Engineer: What surface does this binder cover? The target is a nucleotidyltransferase domain-containing protein from a Leptospiraceae bacterium, possibly just one domain, and the design is a 73-residue minibinder.

Target sequence: MIIQEIQNIIYKKQDEIQILCQKYHIESLRIFGSAIRKDFTMNSDIDLLVEFKKEKIPGFIGFIKIQNEISKIFERHVDLNTPEDLHDFFKEKVNKEAERIYVAA

Starting binder: NEPLPEIDRQLERTKRKLLAAKTEDEARAARRAFLRVLAKLLANSDASEELTRAVDERWAKLFSDAMRRIRNQ

The predicted pose of the binder on its target:
Amino acid sequence: MIIQEIQNIIYKKQDEIQILCQKYHIESLRIFGSAIRKDFTMNSDIDLLVEFKKEKIPGFIGFIKIQNEISKIFERHVDLNTPEDLHDFFKEKVNKEAERIYVAA
Amino acid sequence: NEPLPEIDRQLERTKRKLLAAKTEDEARAARRAFLRVLAKLLANSDASEELTRAVDERWAKLFSDAMRRIRNQ
């Protein structure tokens, strides 16, 4: 369950999140880690899992640009991850706990 | 607004980490560290098309070479 503080940001910034995801051809955006648990603090980063539409995967600098733009929406650092970025140990855990904040129509 | 010299220094630092990496997780850790530093350097500016191409090409080669070496060990 996404903690209330982060849910409020997602609700408030819903249109901006949708516009950004459409702009960068994002298929899905999910949140995991401390933002869905009790251990979230004022200094916590937000962990997001992104999947891009086929053949729309950005380059390294493009990925950084997307991460920076998302960080501005959440008003704190966002660690943006793809499924390929996750360590094998964490893939199963992340897939079970991650909660959806955007899916392409 | 082009922080190219600092990006070059960070690319060289990351190259040394990739050369020392013995596992894919170590290479991914180097990638995460480089990504985090570049995110800070680029927080208030857009990278030029030239900078983007130069970094993307250098990064892709460095990372793929490291992963190939690790997988062949």

Analyst: It covers a helical, hydrophobic patch formed by the target's Phe60, Ile61, Phe63 and Ile64, with polar neighbors including Asp45, Asn68, His77, Asp79, Asp85 and His87. The binder's second and third helices make the contacts. All structures and binding effects here are computed, and would need experiments to confirm them.

Engineer: The starting design is the current lead. Binder Trp59, in the third helix, rests against target Phe60. Is p.Trp59Met predicted to disrupt association?

Analyst: Yes, modelled association weakens. Met59 still reaches Phe60, but probably replaces the broad aromatic ring poorly. Elsewhere, binder Arg32 gains salt bridges to target Asp79 and Asp85, while binder Arg36 loses target Asp45.

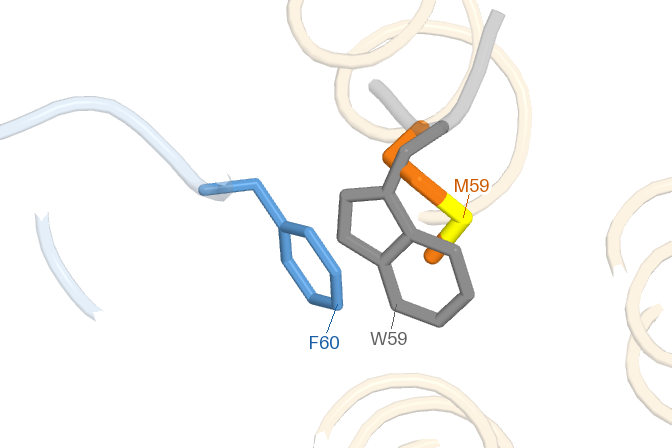
The p.Trp59Met swap beside target Phe60, with the old side chain gray, the new one orange and target residues blue. Each close-up shows one of several predicted models, with close polar atoms joined by dashes; a bond that most other predictions lack is treated as absent in the text.

Engineer: In the second helix, binder Asp25 hydrogen-bonds to target His87, and binder Leu42 grazes target Ile61, Ile64 and Asn68. If the lead acquires p.Asp25Gln + p.Leu42Ile, which way does predicted binding move?

Analyst: Sharply downward. Gln25 trades His87 for target Phe90, and Ile42 settles against Ile64. The lost hydrogen bond or the altered branching could matter, but this mutant cannot separate them.

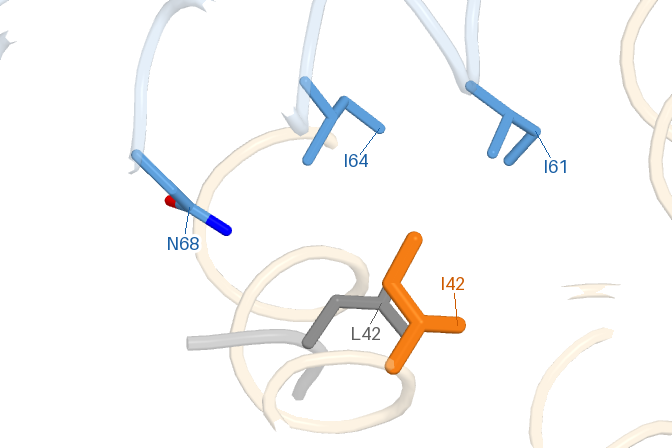
The p.Leu42Ile swap with target Ile61, Ile64 and Asn68.

Engineer: Further along that helix, binder Ala39 makes a backbone hydrogen bond to target Asn68, and binder Ala43 skims target Asn68 and Lys72. True or false: p.Ala39Glu + p.Ala43Lys would favor binding.

Analyst: False; it is predicted to disfavor binding. Glu39 hydrogen-bonds to target Gln67 and His77 instead, while Lys43 stays peripheral. Binder Arg36 loses its salt bridge to target Asp79. The new bonds may not repay the cost of fitting a larger, charged group there, though either swap could be responsible.

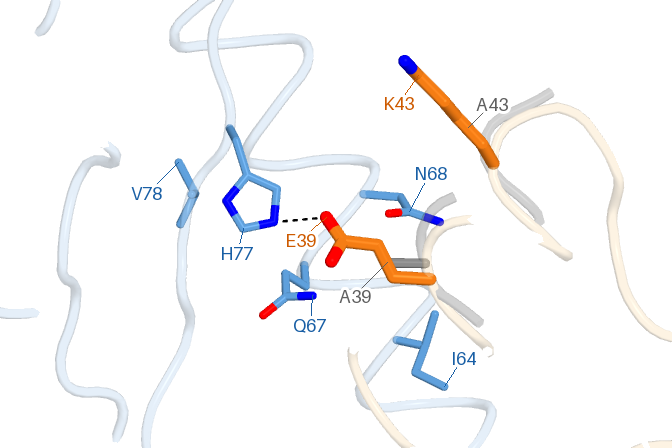
The p.Ala39Glu + p.Ala43Lys swaps with target Ile64, Gln67, Asn68, His77 and Val78.

Engineer: Binder Phe34, in the second helix, and Trp59 both contact target Phe60. With p.Phe34Ser + p.Trp59Gln, do we lose predicted affinity?

Analyst: Yes, it falls steeply. The mutant has no reliable placement on the target, so its contacts cannot be read. Replacing both aromatic rings with polar groups plausibly strips away Phe60's hydrophobic cover.

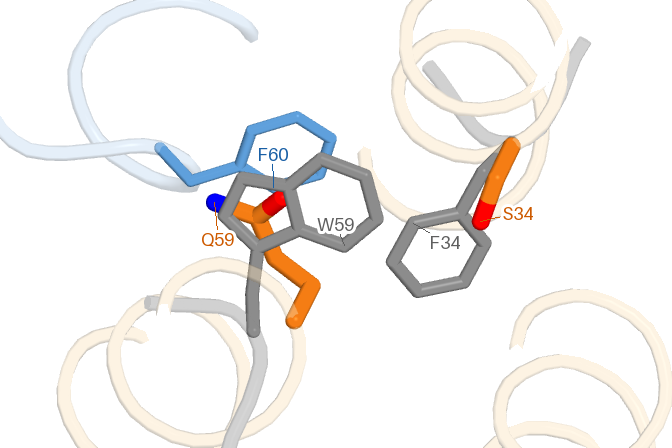
The p.Phe34Ser + p.Trp59Gln swaps overlaid on the earlier design's pose, with target Phe60.

Engineer: Binder Asp56, in the third helix, lies against target Gly59, Phe60 and Ile61, hydrogen-bonding to the backbone of the latter two. Rank p.Asp56Asn against the current lead.

Analyst: The lead is predicted to bind more strongly. Asn56 keeps the backbone bonds but no longer nestles against Phe60. A negative carboxylate probably suits these backbone NH groups, near the start of a target helix, better than a neutral amide does.

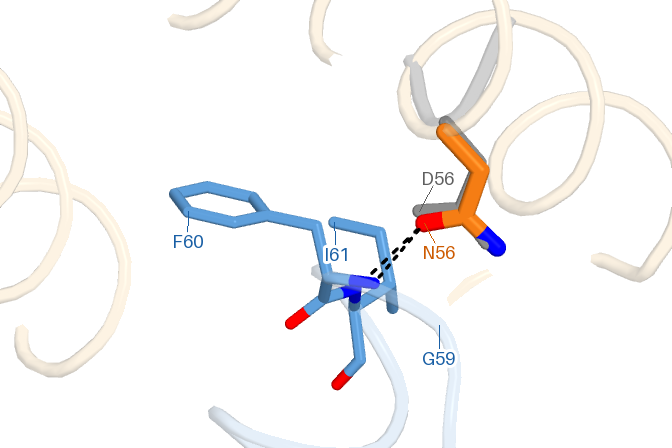
The p.Asp56Asn swap with target Gly59, Phe60 and Ile61.

Engineer: Back to binder Ala39 and its backbone bond to target Asn68. What is the expected outcome of p.Ala39Met?

Analyst: Probably much diminished binding, with no trustworthy bound arrangement. The helix approaches the target closely here, so I infer that a long side chain is hard to accommodate.

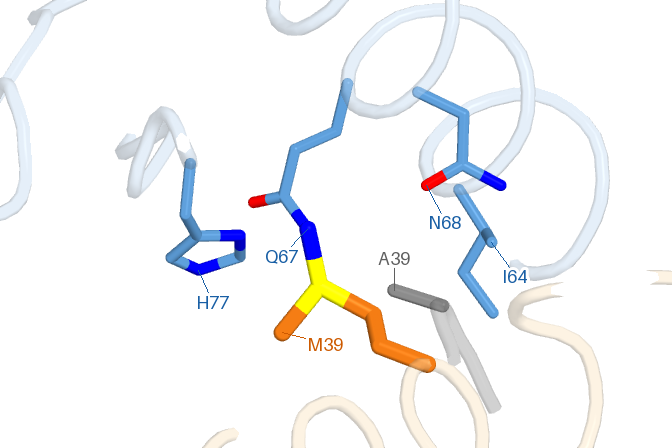
The p.Ala39Met swap with target Ile64, Gln67, Asn68 and His77.

Engineer: Binder Leu35, in the second helix, contacts target Phe60, Phe63 and Ile64, and binder Trp59 contacts Phe60. Does p.Leu35Gln + p.Trp59Tyr disrupt association?

Analyst: Yes, it is predicted to. Both new residues touch Phe60, but Gln35 lets go of Phe63 and Ile64. A polar amide seems ill suited to this greasy patch, although the smaller ring at 59 may share the blame.

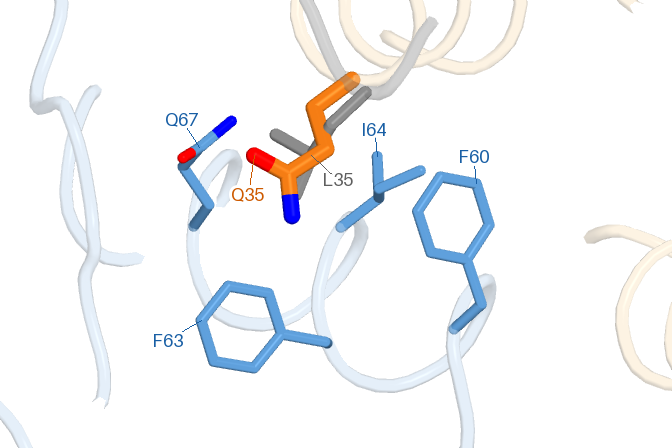
The p.Leu35Gln swap with target Phe60, Phe63, Ile64 and Gln67.

Engineer: Also in the second helix, binder Arg32 only brushes target Asp85, while binder Leu38 sits against target Phe60 and Ile64. Suppose the lead acquires p.Arg32Lys + p.Leu38Ile. Where does binding go?

Analyst: Upward, by prediction, and this mutant becomes the current lead. Lys32 forms a salt bridge with target Asp79 and a hydrogen bond with target Asn81, while binder Arg36 gives up Asp79. Ile38 keeps both hydrophobic partners. Lysine may fit that polar site better, but neither swap can be credited alone.

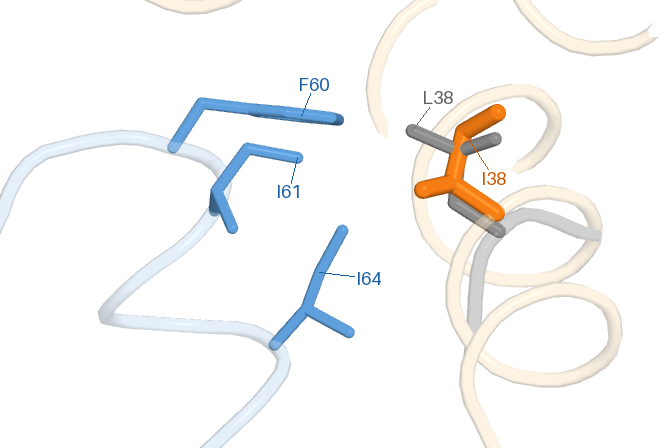
The p.Leu38Ile swap with target Phe60, Ile61 and Ile64.

Engineer: Binder Phe34 still meets target Phe60. True or false: relative to this lead, p.Phe34Ile would favor binding.

Analyst: False; predicted binding drops a long way. The binder adopts a different pose, and Ile34 finds no consistent partner. Hydrophobicity alone seems insufficient, and the ring's shape and reach probably matter.

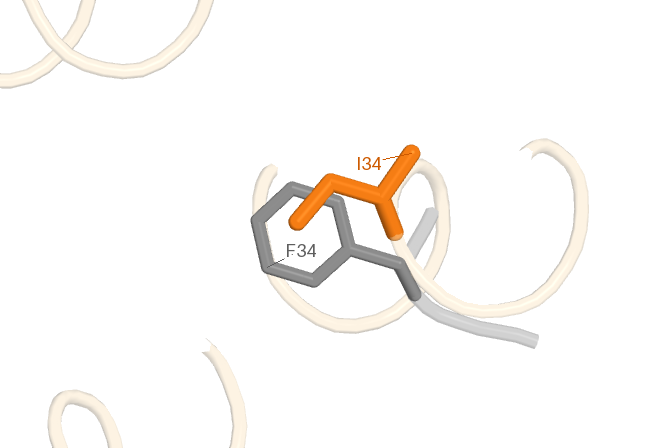
The p.Phe34Ile swap, with the old binder overlaid on the new pose.

Engineer: If we make p.Ala39Gly, at the binder's backbone bond to target Asn68, do we lose affinity?

Analyst: No, predicted affinity is about the same, and the lead stays. Gly39 retains that bond, which needs no side chain. Target Asp79 switches from binder Lys32 to Arg36, and binder Ile38 loses target Phe60. Taken with the glutamate and methionine mutants, this suggests that small size is what counts here.

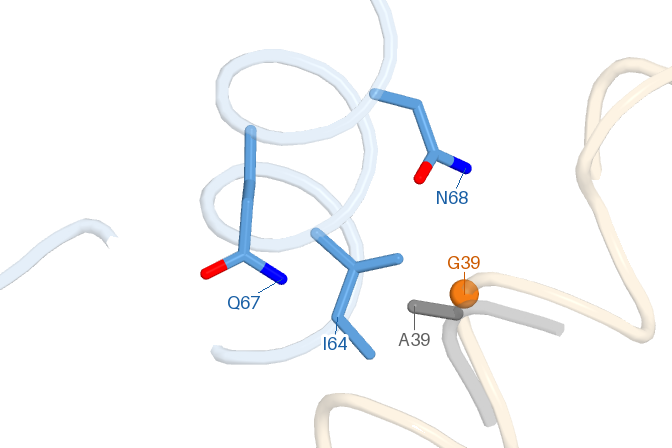
The p.Ala39Gly swap with target Ile64, Gln67 and Asn68.

Engineer: Binder Leu35 lies against target Phe60, Phe63 and Ile64. Which binds more strongly, p.Leu35Ile or the current lead?

Analyst: The mutant appears stronger in the predictions and takes over as lead. Ile35 keeps Phe60 and Ile64 but not Phe63. Binder Asp25 and Arg36 lose their hydrogen bonds to target His87 and His77, respectively. The contacts don't explain the gain; isoleucine may simply fit more snugly while staying hydrophobic.

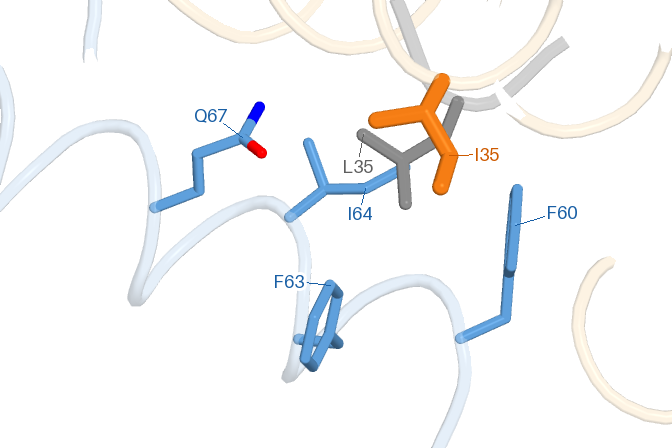
The p.Leu35Ile swap with target Phe60, Phe63, Ile64 and Gln67.

Engineer: Binder Asp56 now touches target Gly59 and Phe60, and still bonds to the backbone of Phe60 and Ile61. What is expected from p.Asp56Lys?

Analyst: Probably diminished binding. The pose changes, and Lys56 holds no stable contact. Lysine's side chain cannot accept hydrogen bonds from backbone NH groups, which likely removes an anchor.

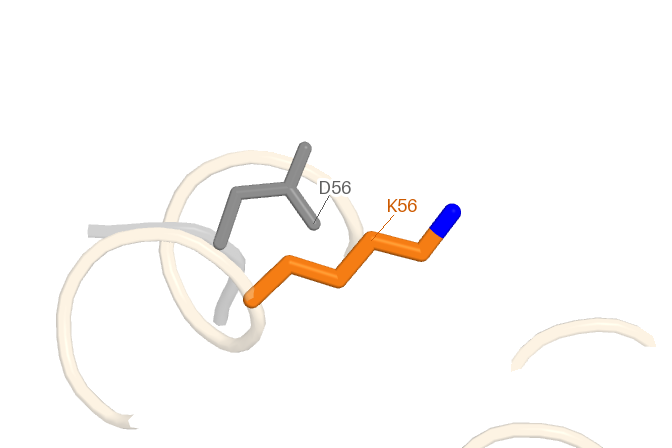
The p.Asp56Lys swap, with the old binder overlaid on the new pose.

Engineer: In this lead, binder Leu42 leans on target Ile61. Does p.Leu42Tyr disrupt association?

Analyst: Yes, severely, according to the prediction. Tyr42 leaves Ile61 and only grazes target Asn68. The earlier mutant containing Ile42 also fared badly, so this spot may prefer leucine's particular shape, though that mutant had a second swap.

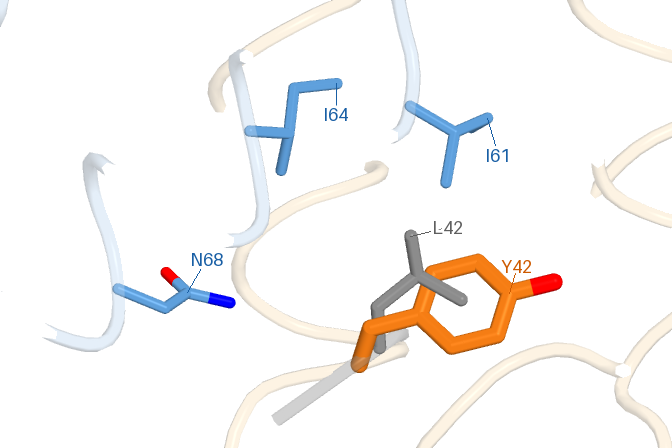
The p.Leu42Tyr swap with target Ile61, Ile64 and Asn68.

Engineer: Binder Phe34 contacts target Phe60, and binder Asp56 holds the target backbone at Phe60 and Ile61. If the lead acquires p.Phe34Ile + p.Asp56Asn, which way does binding move?

Analyst: Far downward in the model. The binder sits differently, and neither new residue keeps a dependable contact. Each swap was unfavorable alone in an earlier lead, and together they probably loosen the hold on both Phe60's ring and its backbone.

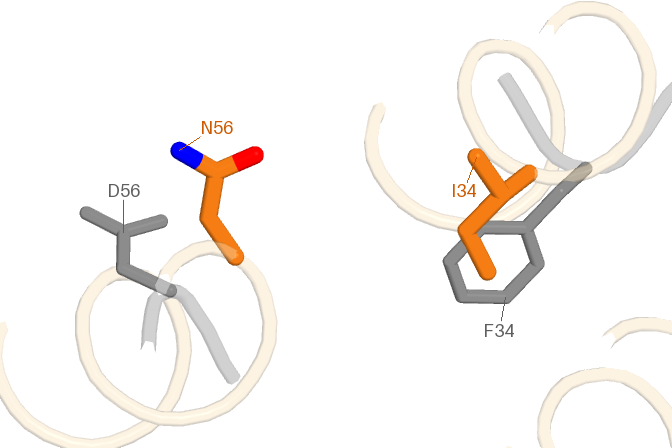
The p.Phe34Ile + p.Asp56Asn swaps, with the old binder overlaid on the new pose.

Engineer: Binder Arg28, in the second helix, now lies against target His87. True or false: p.Arg28Val would favor binding.

Analyst: False; it is expected to disfavor binding. Val28 touches target Asp85 instead. Valine probably lacks the reach for His87, and it removes a positive charge near the target's acidic Glu84 and Asp85.

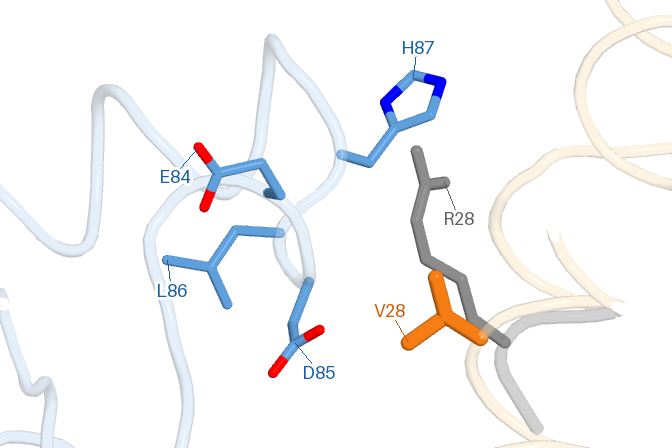
The p.Arg28Val swap with target Glu84, Asp85, Leu86 and His87.

Engineer: Binder Trp59 remains against target Phe60. If we make p.Trp59Met in this lead, do we lose affinity?

Analyst: Yes, predicted affinity falls heavily, a larger loss than in the starting design. Met59 touches Phe60, and binder Arg31 joins it, but binder Phe34 loses that contact. Binder Asp25 regains its bond to target His87, without rescuing the mutant. Tryptophan may help organize the whole cluster around Phe60.

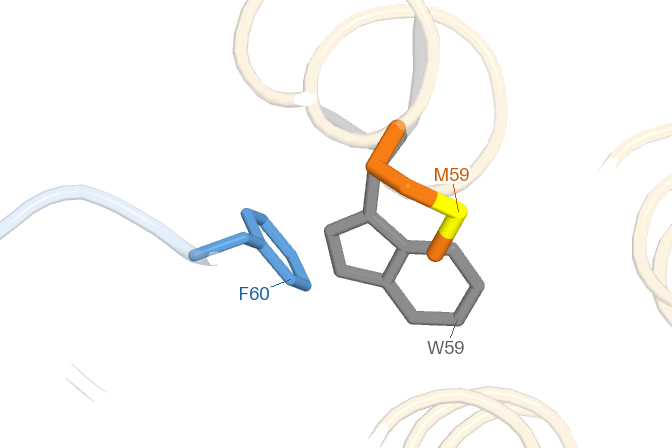
The p.Trp59Met swap beside target Phe60.

Engineer: At that same contact between binder Trp59 and target Phe60, how does p.Trp59Arg rank against the current lead?

Analyst: The lead is predicted to bind far more strongly, and the mutant cannot be docked with any certainty. Arginine is large, but its charge and flexibility probably make it a poor substitute for an aromatic surface.

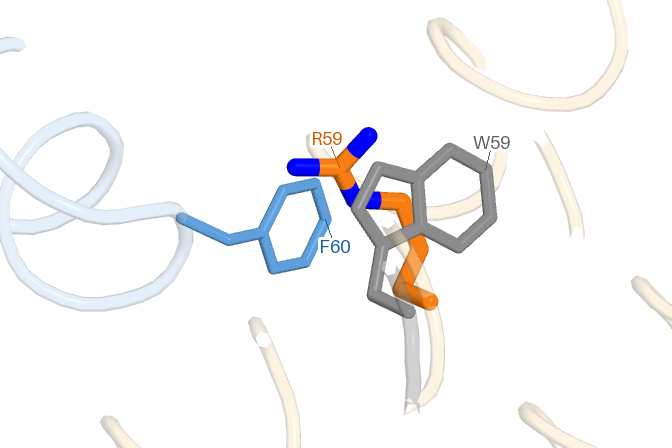
The p.Trp59Arg swap overlaid on the earlier design's pose, with target Phe60.

Engineer: Which design comes out best overall?

Analyst: The one carrying p.Arg32Lys + p.Leu35Ile + p.Leu38Ile. It is predicted to bind far better than the start, with a confidently modelled interface.

Final binder: NEPLPEIDRQLERTKRKLLAAKTEDEARAARKAFIRVIAKLLANSDASEELTRAVDERWAKLFSDAMRRIRNQ

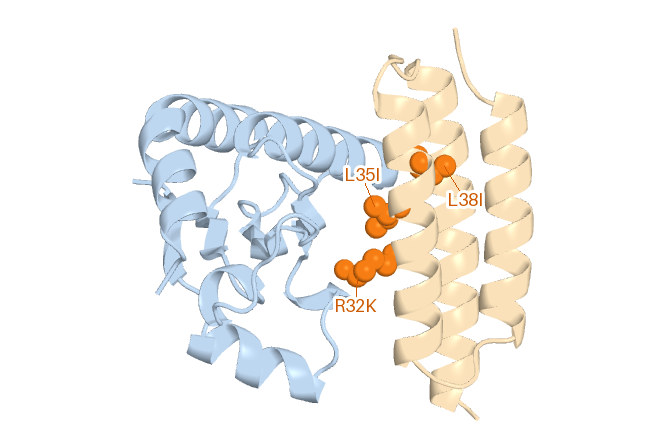
The whole final complex, with the target pale blue, the binder pale orange and side chains that differ from the start as orange spheres.

Engineer: So what does this target want from a binder?

Analyst: The predictions favor hydrophobic cover for target Phe60, Ile61 and Ile64. On the binder, that means aromatic Phe34 and Trp59, isoleucine at 35, an aliphatic residue at 38, and Leu42, with Thr52 and Val55 also meeting Ile61. They favor aspartate at binder position 56 for the target's backbone, and alanine or glycine at 39.

Around that core, they favor long, positive binder side chains: Arg28 by target His87, Arg31 by Asp85, Lys32 by Asp79 and Asn81, and Arg36 by Asp45. Of these, only Arg28 is tested by a single swap. The predictions argue against replacing either aromatic ring, putting polar groups into the hydrophobic patch, adding bulk at 39 or 42, and neutralizing or reversing the charge at 56.